Mutations in an antibody Fv directed at a positive regulator of CheA protein activity

The target, a positive regulator of CheA protein activity from Myxococcota, has the sequence: MSVLHVLFRVGDAEYAIAADEVLQMESYDGATPVPNAAAHVAGIVQVRGRVVPVVDLRVRFNAPVRERTIDTRVVVAQRGERAVALLVDAAREVARLAPEQLKPPPPMVAAQSAGFVRAIAQVAGRMVMLIDLDRVVGEERLDGE

The starting Fv has the sequence: VH: QVQLQQSGAELVKPGASVKLSCKASGYTSPIFEVYWVKQRPGQGLEWIGEIISYFNLKNFNEKFKSKATLTVDKSSSTAYMQLSSLTSEDSAVYYCTREDDNIYWGQGTLVTVSA VL: DIQMTQSPASLSVSVGETVTITCRASENINNSLAWYQQKQGKSPQLLVYAASNLADGVPSRFSGSGSGTQYSLKINSLQSEDFGSYYCQHLLITPLTFGGGTKLEIK

Predicted starting complex, target first:
């Protein structure tokens, strides 16, 4: 059958993450800065008593960083035993995508995404890019430990 | 094995509200999701809307956005649909559905709106 | 919203005949399409998912085909238990709209 995916927007592009990789979604009220963090790390937030790093996907994907709106969200994703909050411009839609609907990214997309995109799908005439969470998060910089 | 058990038939007056229930069991995903379908007598199927309580998301067919309110009680695995400002056009069988390893349907709840 | 146009609206056929029902989507739905059978007074039952995969327990005389915006359900050698109504539905993105249905009646 199909697999539920959360759709989200970063800049003018649309992305997806499998719903089973998502712990929750929250509105974004800013993050506590962390000294010497990578440029794409906006800081930390507390989610239900847990300290969770915030990865700004606008920065990570080299997209425009726009002012926060009512639509701005953090998608709290699971990476192994760790949670990471993905800061995105909007996340209000879901799509149902079967594995056979996922295609490899075209070479230009693969090159421009720096490996952050593991597949694409067409959803209602729109190209949606499925992220590779491991690549987006990076090897270990977020835990700093 | 997924099972969806719906509440019993309703006879209601125009202008009133009614709240229908759909109790789900046998699913293994932590993501609780249910969608609702309307079928008037002798007519086709209309998708009403869905609730994905895990993400606090609700999506509606625009036709039903002001008619239907969707909620979930996660502790009892029960989805609810409230229909407001009832008219004769709301007389129908209402199904709850869920996609899992199959697409499961409840048995339907007949709502009859009569003066 | 993606609209589903199903035809014909009704058919009157005899046992043993072959029937084809079609469904057209207003946009590419990338095989995200289900077919249902609904017998009088019963809930719909899944026949085909992902355009061409038979659901468990569905007789092999049923088959689904198509891609993009054009899809078909075929019933070979119709049996008496196959009479009823048939619906397509896309399952890509909300609203998950249905076709208008096809009533299959005995001739």
């Amino acid at each position: 059958m199909s697999v539920l995916h959360v759709l989200f927007r970063v800049g003018d592009a649309e992305y997806a993450i499998a719903a089973d990789e998502v712990l929750q979604m929250e509105s974004y009220d800013g993050a506590t800065p962390v000294p010497n963090a990578a440029a794409h790390v906006a800081g930390i937030v507390q989610v239900r008593g847990r300290v969770v790093p915030v990865v700004d996907l606008r920065v990570r994907f080299n997209a425009p960083v726009r002012e926060r709106t009512i639509d701005t969200r953090v998608v709290v994703a699971q990476r192994g035993e760790r949670a990471v909050a993905l800061l995105v411009d909007a996340a209000r839609e879901v799509a149902r995508l079967a594995p056979e609907q996922l295609k490899p990214p075209p070479p230009m997309v693969a090159a421009q995404s720096a490996g952050f995109v593991r597949a694409i799908a067409q959803v209602a005439g729109r190209m949606v890019m499925l992220i590779d969470l491991d690549r987006v998060v990076g090897e270990e910089r977020l835990d700093g430990e | 094995q997924v099972q969806l058990q719906q509440s019993g038939a309703e006879l209601v007056k125009p202008g009133a509200s009614v709240k229908l229930s759909c109790k789900a069991s046998g699913y293994t995903s932590p993501i609780f999701e249910v969608y609702w379908v309307k079928q008037r007598p002798g007519q086709g199927l209309e998708w009403i809307g869905e609730i994905i309580s895990y993400f606090n998301l609700k999506n509606f067919n625009e036709k039903f956005k002001s008619k239907a309110t969707l909620t979930v009680d996660k502790s009892s695995s029960t989805a609810y649909m409230q229909l407001s400002s009832l008219t004769s056009e709301d007389s129908a069988v209402y199904y709850c559905t869920r996609e899992d390893d199959n697409i499961y349907w409840g048995q339907g709840t007949l709502v009859t709106v009569s003066a | 919203d993606i609209q589903m146009t199903q035809s014909p609206a009704s058919l009157s056929v005899s046992v043993g005949e072959t029937v084809t029902i079609t469904c057209r989507a207003s946009e590419n739905i990338n095989n995200s399409l289900a077919w249902y059978q609904q017998k009088q007074g019963k809930s719909p039952q899944l026949l085909v998912y992902a355009a061409s995969n038979l659901a468990d327990g569905v007789p092999s005389r049923f088959s689904g085909s198509g891609s993009g915006t054009q899809y078909s359900l075929k019933i070979n050698s119709l049996q008496s238990e196959d009479f009823g109504s048939y619906y397509c539905q896309h399952l890509l993105i909300t609203p998950l709209t249905f076709g208008g249905g096809t009533k299959l009646e005995i001739k």

The site lies mainly on target strands, around Leu23 to Met25, Val94 to Arg96 and Val123, and extends to the N-terminus and the helical Ala19. Antibody residues carry H: or L: for the heavy or light chain, target residues have no prefix, and numbering is sequential along each chain. All structures and binding outcomes here come from prediction rather than measurement.

1. The first candidate changes L:Thr94 to Gly in CDR-L3, where the threonine only grazes Arg96. The variant shows greatly improved predicted binding and becomes the best design so far. Glycine makes no lasting target contact, but H:Glu99 trades its contacts with Met1 and Ser2 for a salt bridge to Arg96, while L:Asn30 loses a hydrogen bond to Gln101. The benefit is probably indirect, with a smaller, more flexible residue letting the loops settle around Arg96.

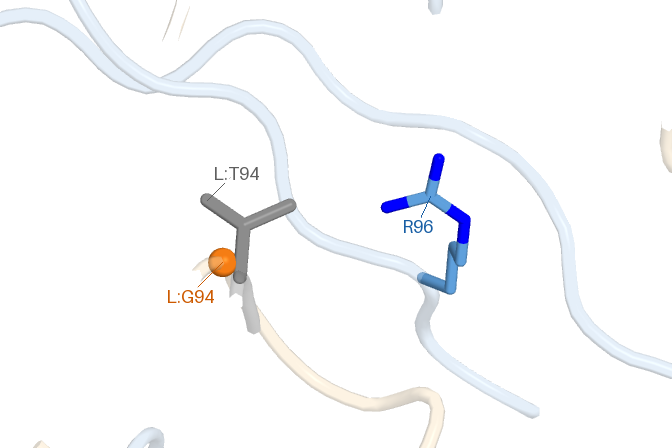
L:Thr94 to Gly is shown beside Arg96, with the old side chain in gray, the new residue in orange and the target in blue. Dashes in these pictures mark polar contacts in a single prediction; the text follows the consensus of the predictions, so the two can differ.

2. L:Ile93 to Gly removes a CDR-L3 side chain that rests against Ala95 and Val123. Against the best design so far, the mutation is predicted to leave a far poorer binder, and it is dropped. No reliable arrangement of the complex emerges, so the loss of a hydrophobic anchor is only a plausible explanation.

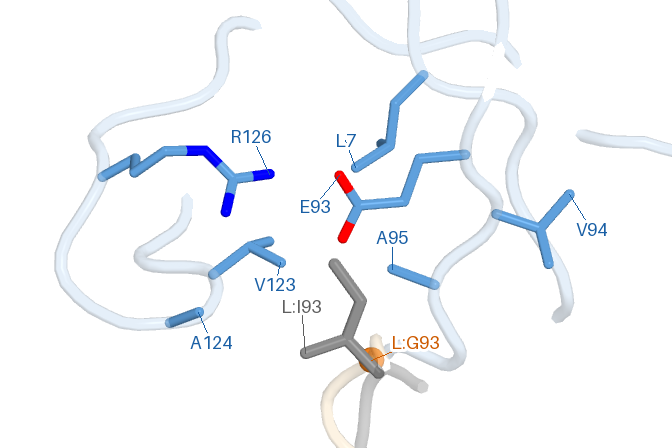
L:Ile93 to Gly is shown with Glu93, Val94, Ala95 and Val123.

3. H:Leu57 to Phe enlarges a CDR-H2 residue that lies against Met25 and Arg92. Computationally, this candidate binds comparably to the best design so far, and leucine stays. The ring meets Glu93 and Val94 instead, and L:Ile93 also reaches Glu93, suggesting an even exchange of packing surfaces.

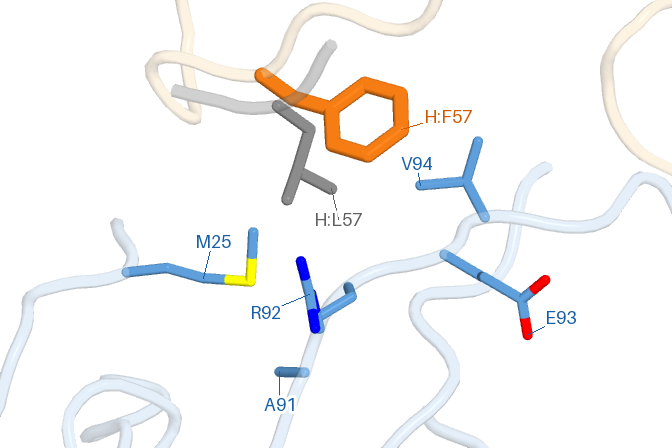
H:Leu57 to Phe is shown with Met25, Arg92, Glu93 and Val94.

4. H:Glu99 to Tyr replaces the CDR-H3 carboxylate that forms a salt bridge with Arg96. The variant shows essentially unchanged predicted binding and is not kept. Tyrosine lies against Arg96, and since aromatic rings pair well with arginine, this contact may offset the lost bridge.

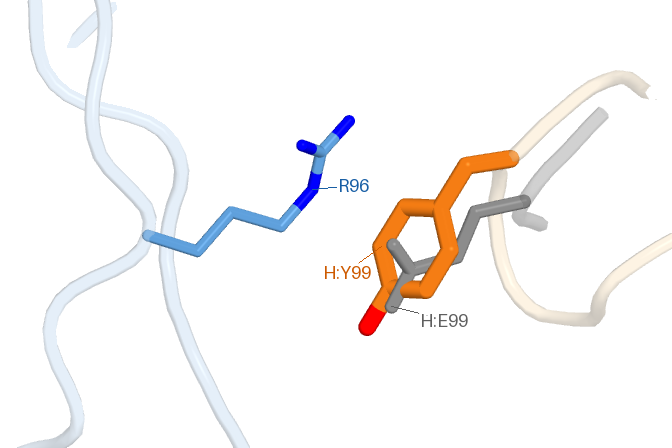
H:Glu99 to Tyr is shown beside Arg96.

5. L:Leu92 to Tyr alters a CDR-L3 residue that touches Val123 and shares a main-chain hydrogen bond with Arg96. The mutation is predicted to make the Fv a much poorer binder than the best design so far, and it is discarded. The complex cannot be placed with confidence, though the long ring may fit badly where the two backbones meet.

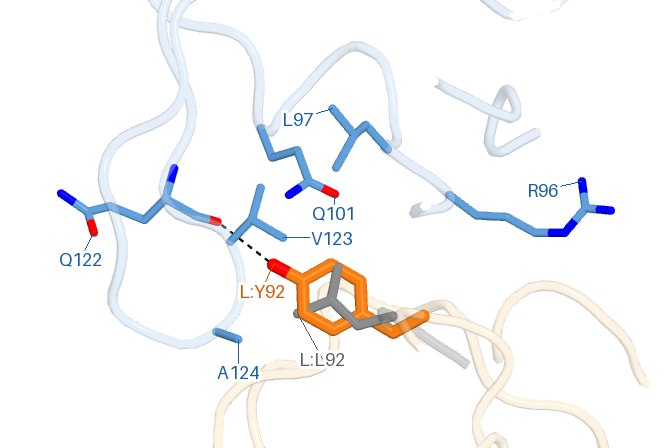
L:Leu92 to Tyr is shown with Arg96, Gln101, Gln122, Val123 and Ala124.

6. H:Leu57 to Arg puts a positive charge where leucine contacts Met25 and Arg92. In the model, this candidate binds very unfavorably compared with the best design so far, and leucine is retained. The Fv shifts, leaving arginine in only glancing contact with Glu93. H:Ile31 gains Val22 and H:Tyr54 gains Gln24, but H:Phe55 leaves Ala19 and Val22, and L:Asn30 loses its hydrogen bond to the Gln122 backbone. As leucine and phenylalanine both serve here, the position probably needs nonpolar packing, and nearby Arg92 may repel a cation.

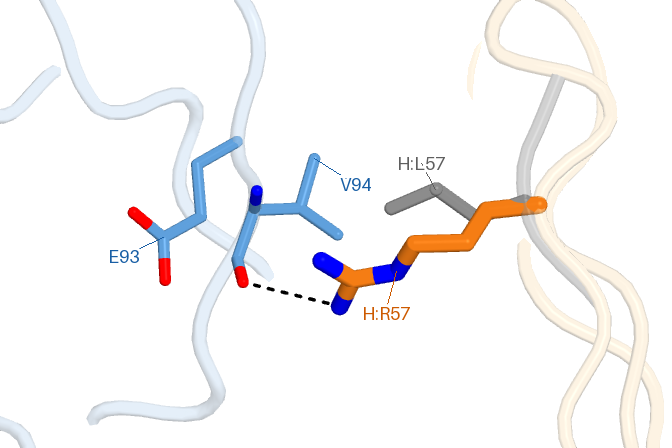
H:Leu57 to Arg is shown with Glu93 and Val94, the previous binder superimposed on the new pose.

7. H:Phe55 to Tyr adds a hydroxyl to a CDR-H2 ring seated among Val6, Ala19, Val22 and Met25. The variant shows reduced predicted binding and is set aside. Tyrosine keeps the other contacts and hydrogen-bonds to the Ala19 backbone but loses Met25, while framework H:Lys74 approaches the like-charged Arg48. The new bond may not repay the lost packing and the cost of placing a hydroxyl in nonpolar surroundings.

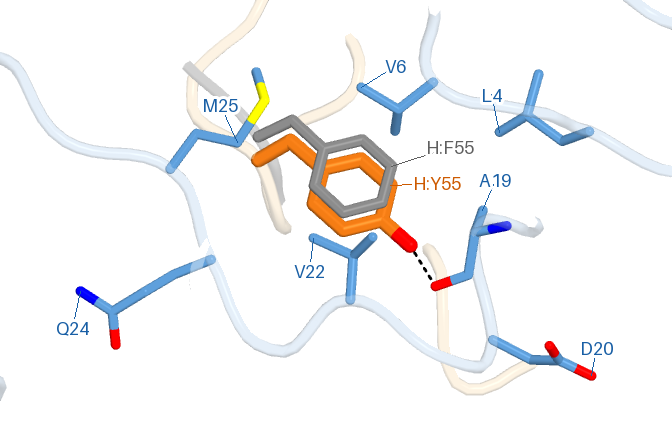
H:Phe55 to Tyr is shown with Val6, Ala19, Val22 and Met25.

8. H:Phe55 to Ile exchanges the same ring, which touches Val6, Ala19, Val22 and Met25, for a branched aliphatic group. Computationally, the candidate binds favorably compared with the best design so far and takes its place. Isoleucine sits against Gln24 and Met25. Together with the tyrosine result, this suggests that a compact nonpolar group on Met25 suits the site better than a ring reaching toward Ala19.

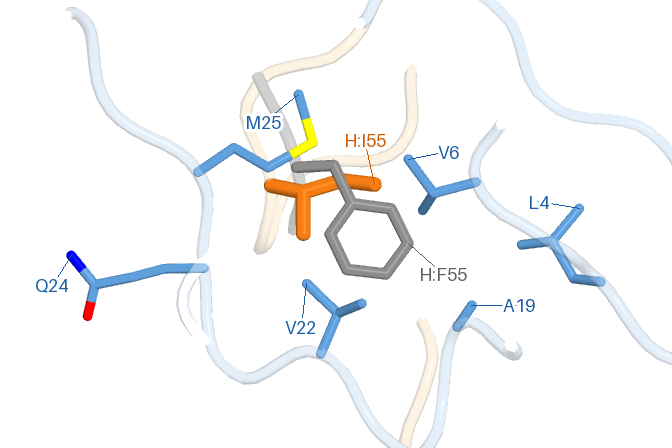
H:Phe55 to Ile is shown with Val6, Ala19, Val22, Gln24 and Met25.

9. H:Asn102 to Asp adds a negative charge at a CDR-H3 position that just brushes Met1. Predicted binding is about the same, and the mutation is not adopted. Aspartate finds no consistent partner on the target, so the position appears peripheral.

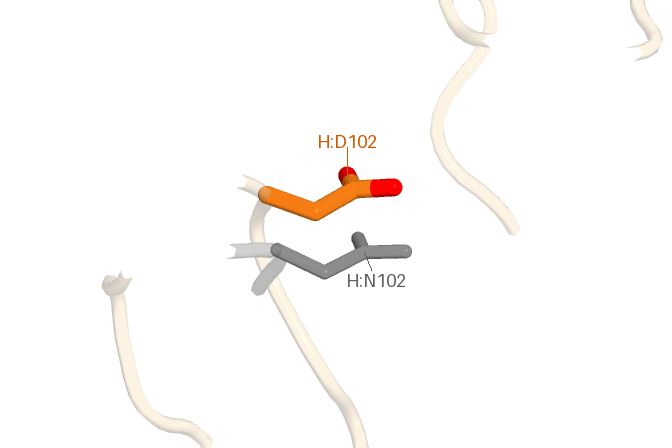
H:Asn102 to Asp is shown with no target residue near enough to draw.

10. H:Tyr54 to Ser shortens a CDR-H2 residue that leans on Leu23 and hydrogen-bonds to the Ala19 backbone. Against the best design so far, it is predicted to leave binding much as it was, and tyrosine stays. Serine merely skims Leu23 and Gln24, H:Ile55 loses Gln24, and H:Glu99 loses its bridge to Arg96. The contacts do not explain why these losses cost so little.

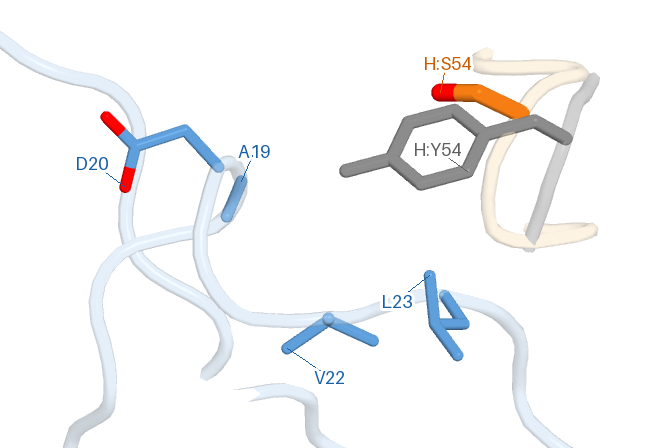
H:Tyr54 to Ser is shown with Ala19, Asp20, Val22 and Leu23.

11. L:Ile93 to Thr places a smaller, polar side chain where isoleucine covers Ala95 and Val123. The candidate is computed to bind far less favorably than the best design so far and is rejected. Threonine still touches both residues and adds hydrogen bonds to Glu93 and the Val94 backbone. Read alongside the glycine variant, this implies a need for hydrophobic bulk that polar bonds cannot meet.

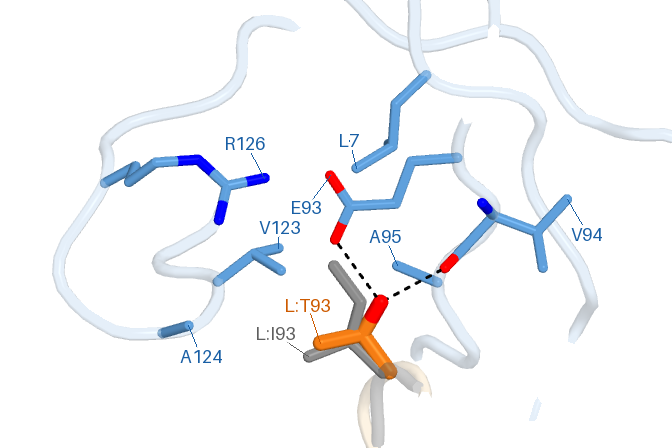
L:Ile93 to Thr is shown with Glu93, Val94, Ala95 and Val123.

12. L:Tyr49 to Gly deletes a framework ring that lies against Met1. The variant shows little change in predicted binding and is not carried forward. Glycine has no persistent target contact, so packing on the terminal methionine, which may well be mobile, seems to contribute little.

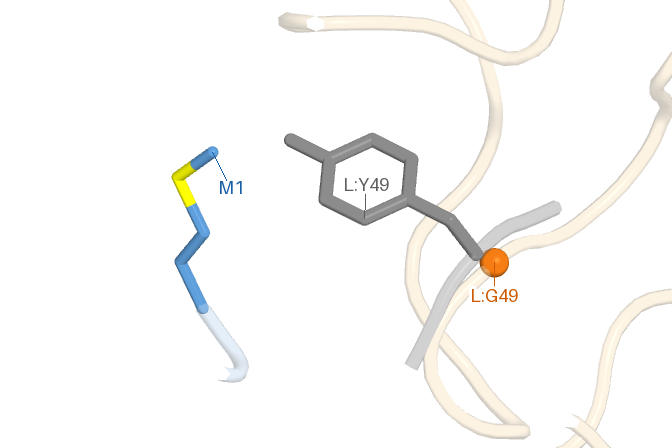
L:Tyr49 to Gly is shown beside Met1.

13. L:Ser32 to Glu lengthens a CDR-L1 residue that scarcely reaches Ser2 and Arg96. The mutation is predicted to yield a better binder, which becomes the best design so far. Glutamate hydrogen-bonds to Ser2 and lies along Arg96. The L:Leu91 backbone gains a hydrogen bond to Arg96 and L:Ile93 meets Glu93, although H:Glu50 loses its salt bridge to Arg96. Longer reach and a negative charge near the arginine probably account for the gain.

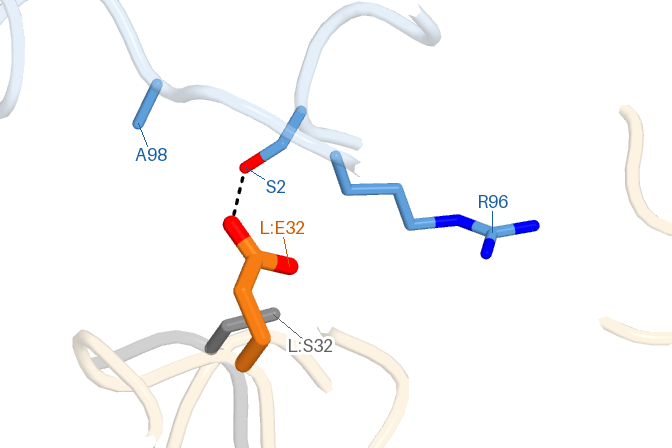
L:Ser32 to Glu is shown with Ser2, Arg96 and Ala98.

14. H:Glu99 to Tyr recurs in this new background, where the glutamate touches Met1 and bridges to Arg96. Computationally, the candidate binds on a par with the best design so far, and glutamate remains. Tyrosine again rests against Arg96, supporting the inference that packing can stand in for charge pairing here.

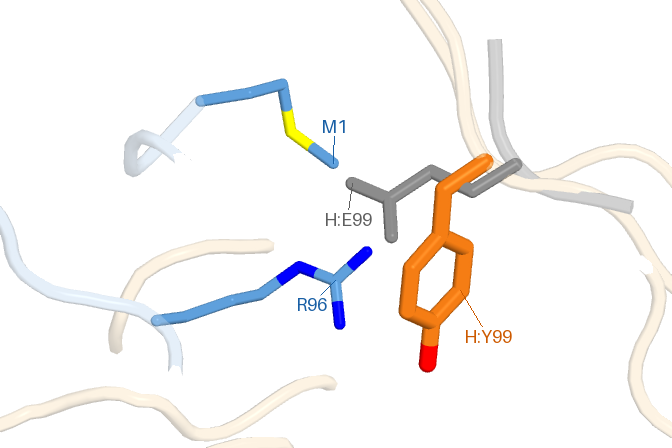
H:Glu99 to Tyr is shown with Met1 and Arg96.

15. L:Leu92 to Tyr also recurs, with the leucine still touching Val123 and bonded through its backbone to that of Arg96. The variant shows sharply reduced predicted binding and is dropped. Tyrosine preserves the main-chain bond and adds one to the Ala124 backbone, but gives up Val123. L:Asn30 loses its bond to Gln122, and H:Glu99 and L:Tyr49 both leave Met1. The larger, more polar residue apparently sacrifices a hydrophobic fit and disturbs the wider interface.

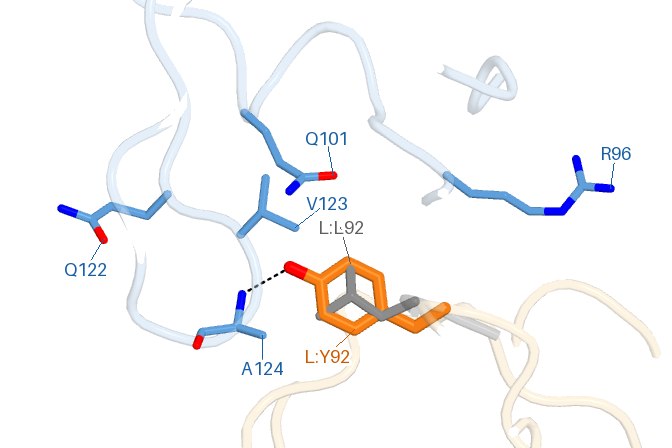
L:Leu92 to Tyr is shown with Arg96, Gln122, Val123 and Ala124.

The best design overall combines L:Thr94 to Gly, H:Phe55 to Ile and L:Ser32 to Glu. Its interface is modelled with confidence, and it is predicted to bind far better than the starting Fv. Its sequence is: VH: QVQLQQSGAELVKPGASVKLSCKASGYTSPIFEVYWVKQRPGQGLEWIGEIISYINLKNFNEKFKSKATLTVDKSSSTAYMQLSSLTSEDSAVYYCTREDDNIYWGQGTLVTVSA VL: DIQMTQSPASLSVSVGETVTITCRASENINNELAWYQQKQGKSPQLLVYAASNLADGVPSRFSGSGSGTQYSLKINSLQSEDFGSYYCQHLLIGPLTFGGGTKLEIK

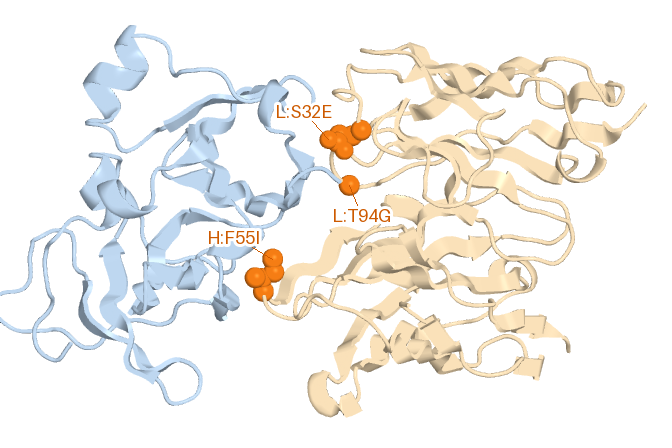
The final complex is shown with the target in pale blue, the Fv in pale orange and the side chains that differ from the start as orange spheres.

The predictions favor a binder that surrounds Arg96 and covers the nonpolar patches beside it. In the final model, the arginine receives salt bridges from H:Glu33 and H:Glu99, and hydrogen bonds from H:Tyr35 and the backbones of L:Leu91 and L:Leu92. Nearby, glycine is preferred to threonine at L:94 and glutamate to serine at L:32, while H:99 accepts glutamate or tyrosine. The flanks favor aliphatic side chains: L:Leu92 and L:Ile93 over the patch formed by Ala95 and Val123, and H:Ile55 on Met25, with leucine or phenylalanine at H:57. H:54, H:102 and L:49 each tolerate the one substitution tried. The predictions argue against glycine or threonine at L:93, tyrosine at L:92 or H:55, and arginine at H:57, and more generally against trading a nonpolar fit on these patches for extra hydrogen bonds.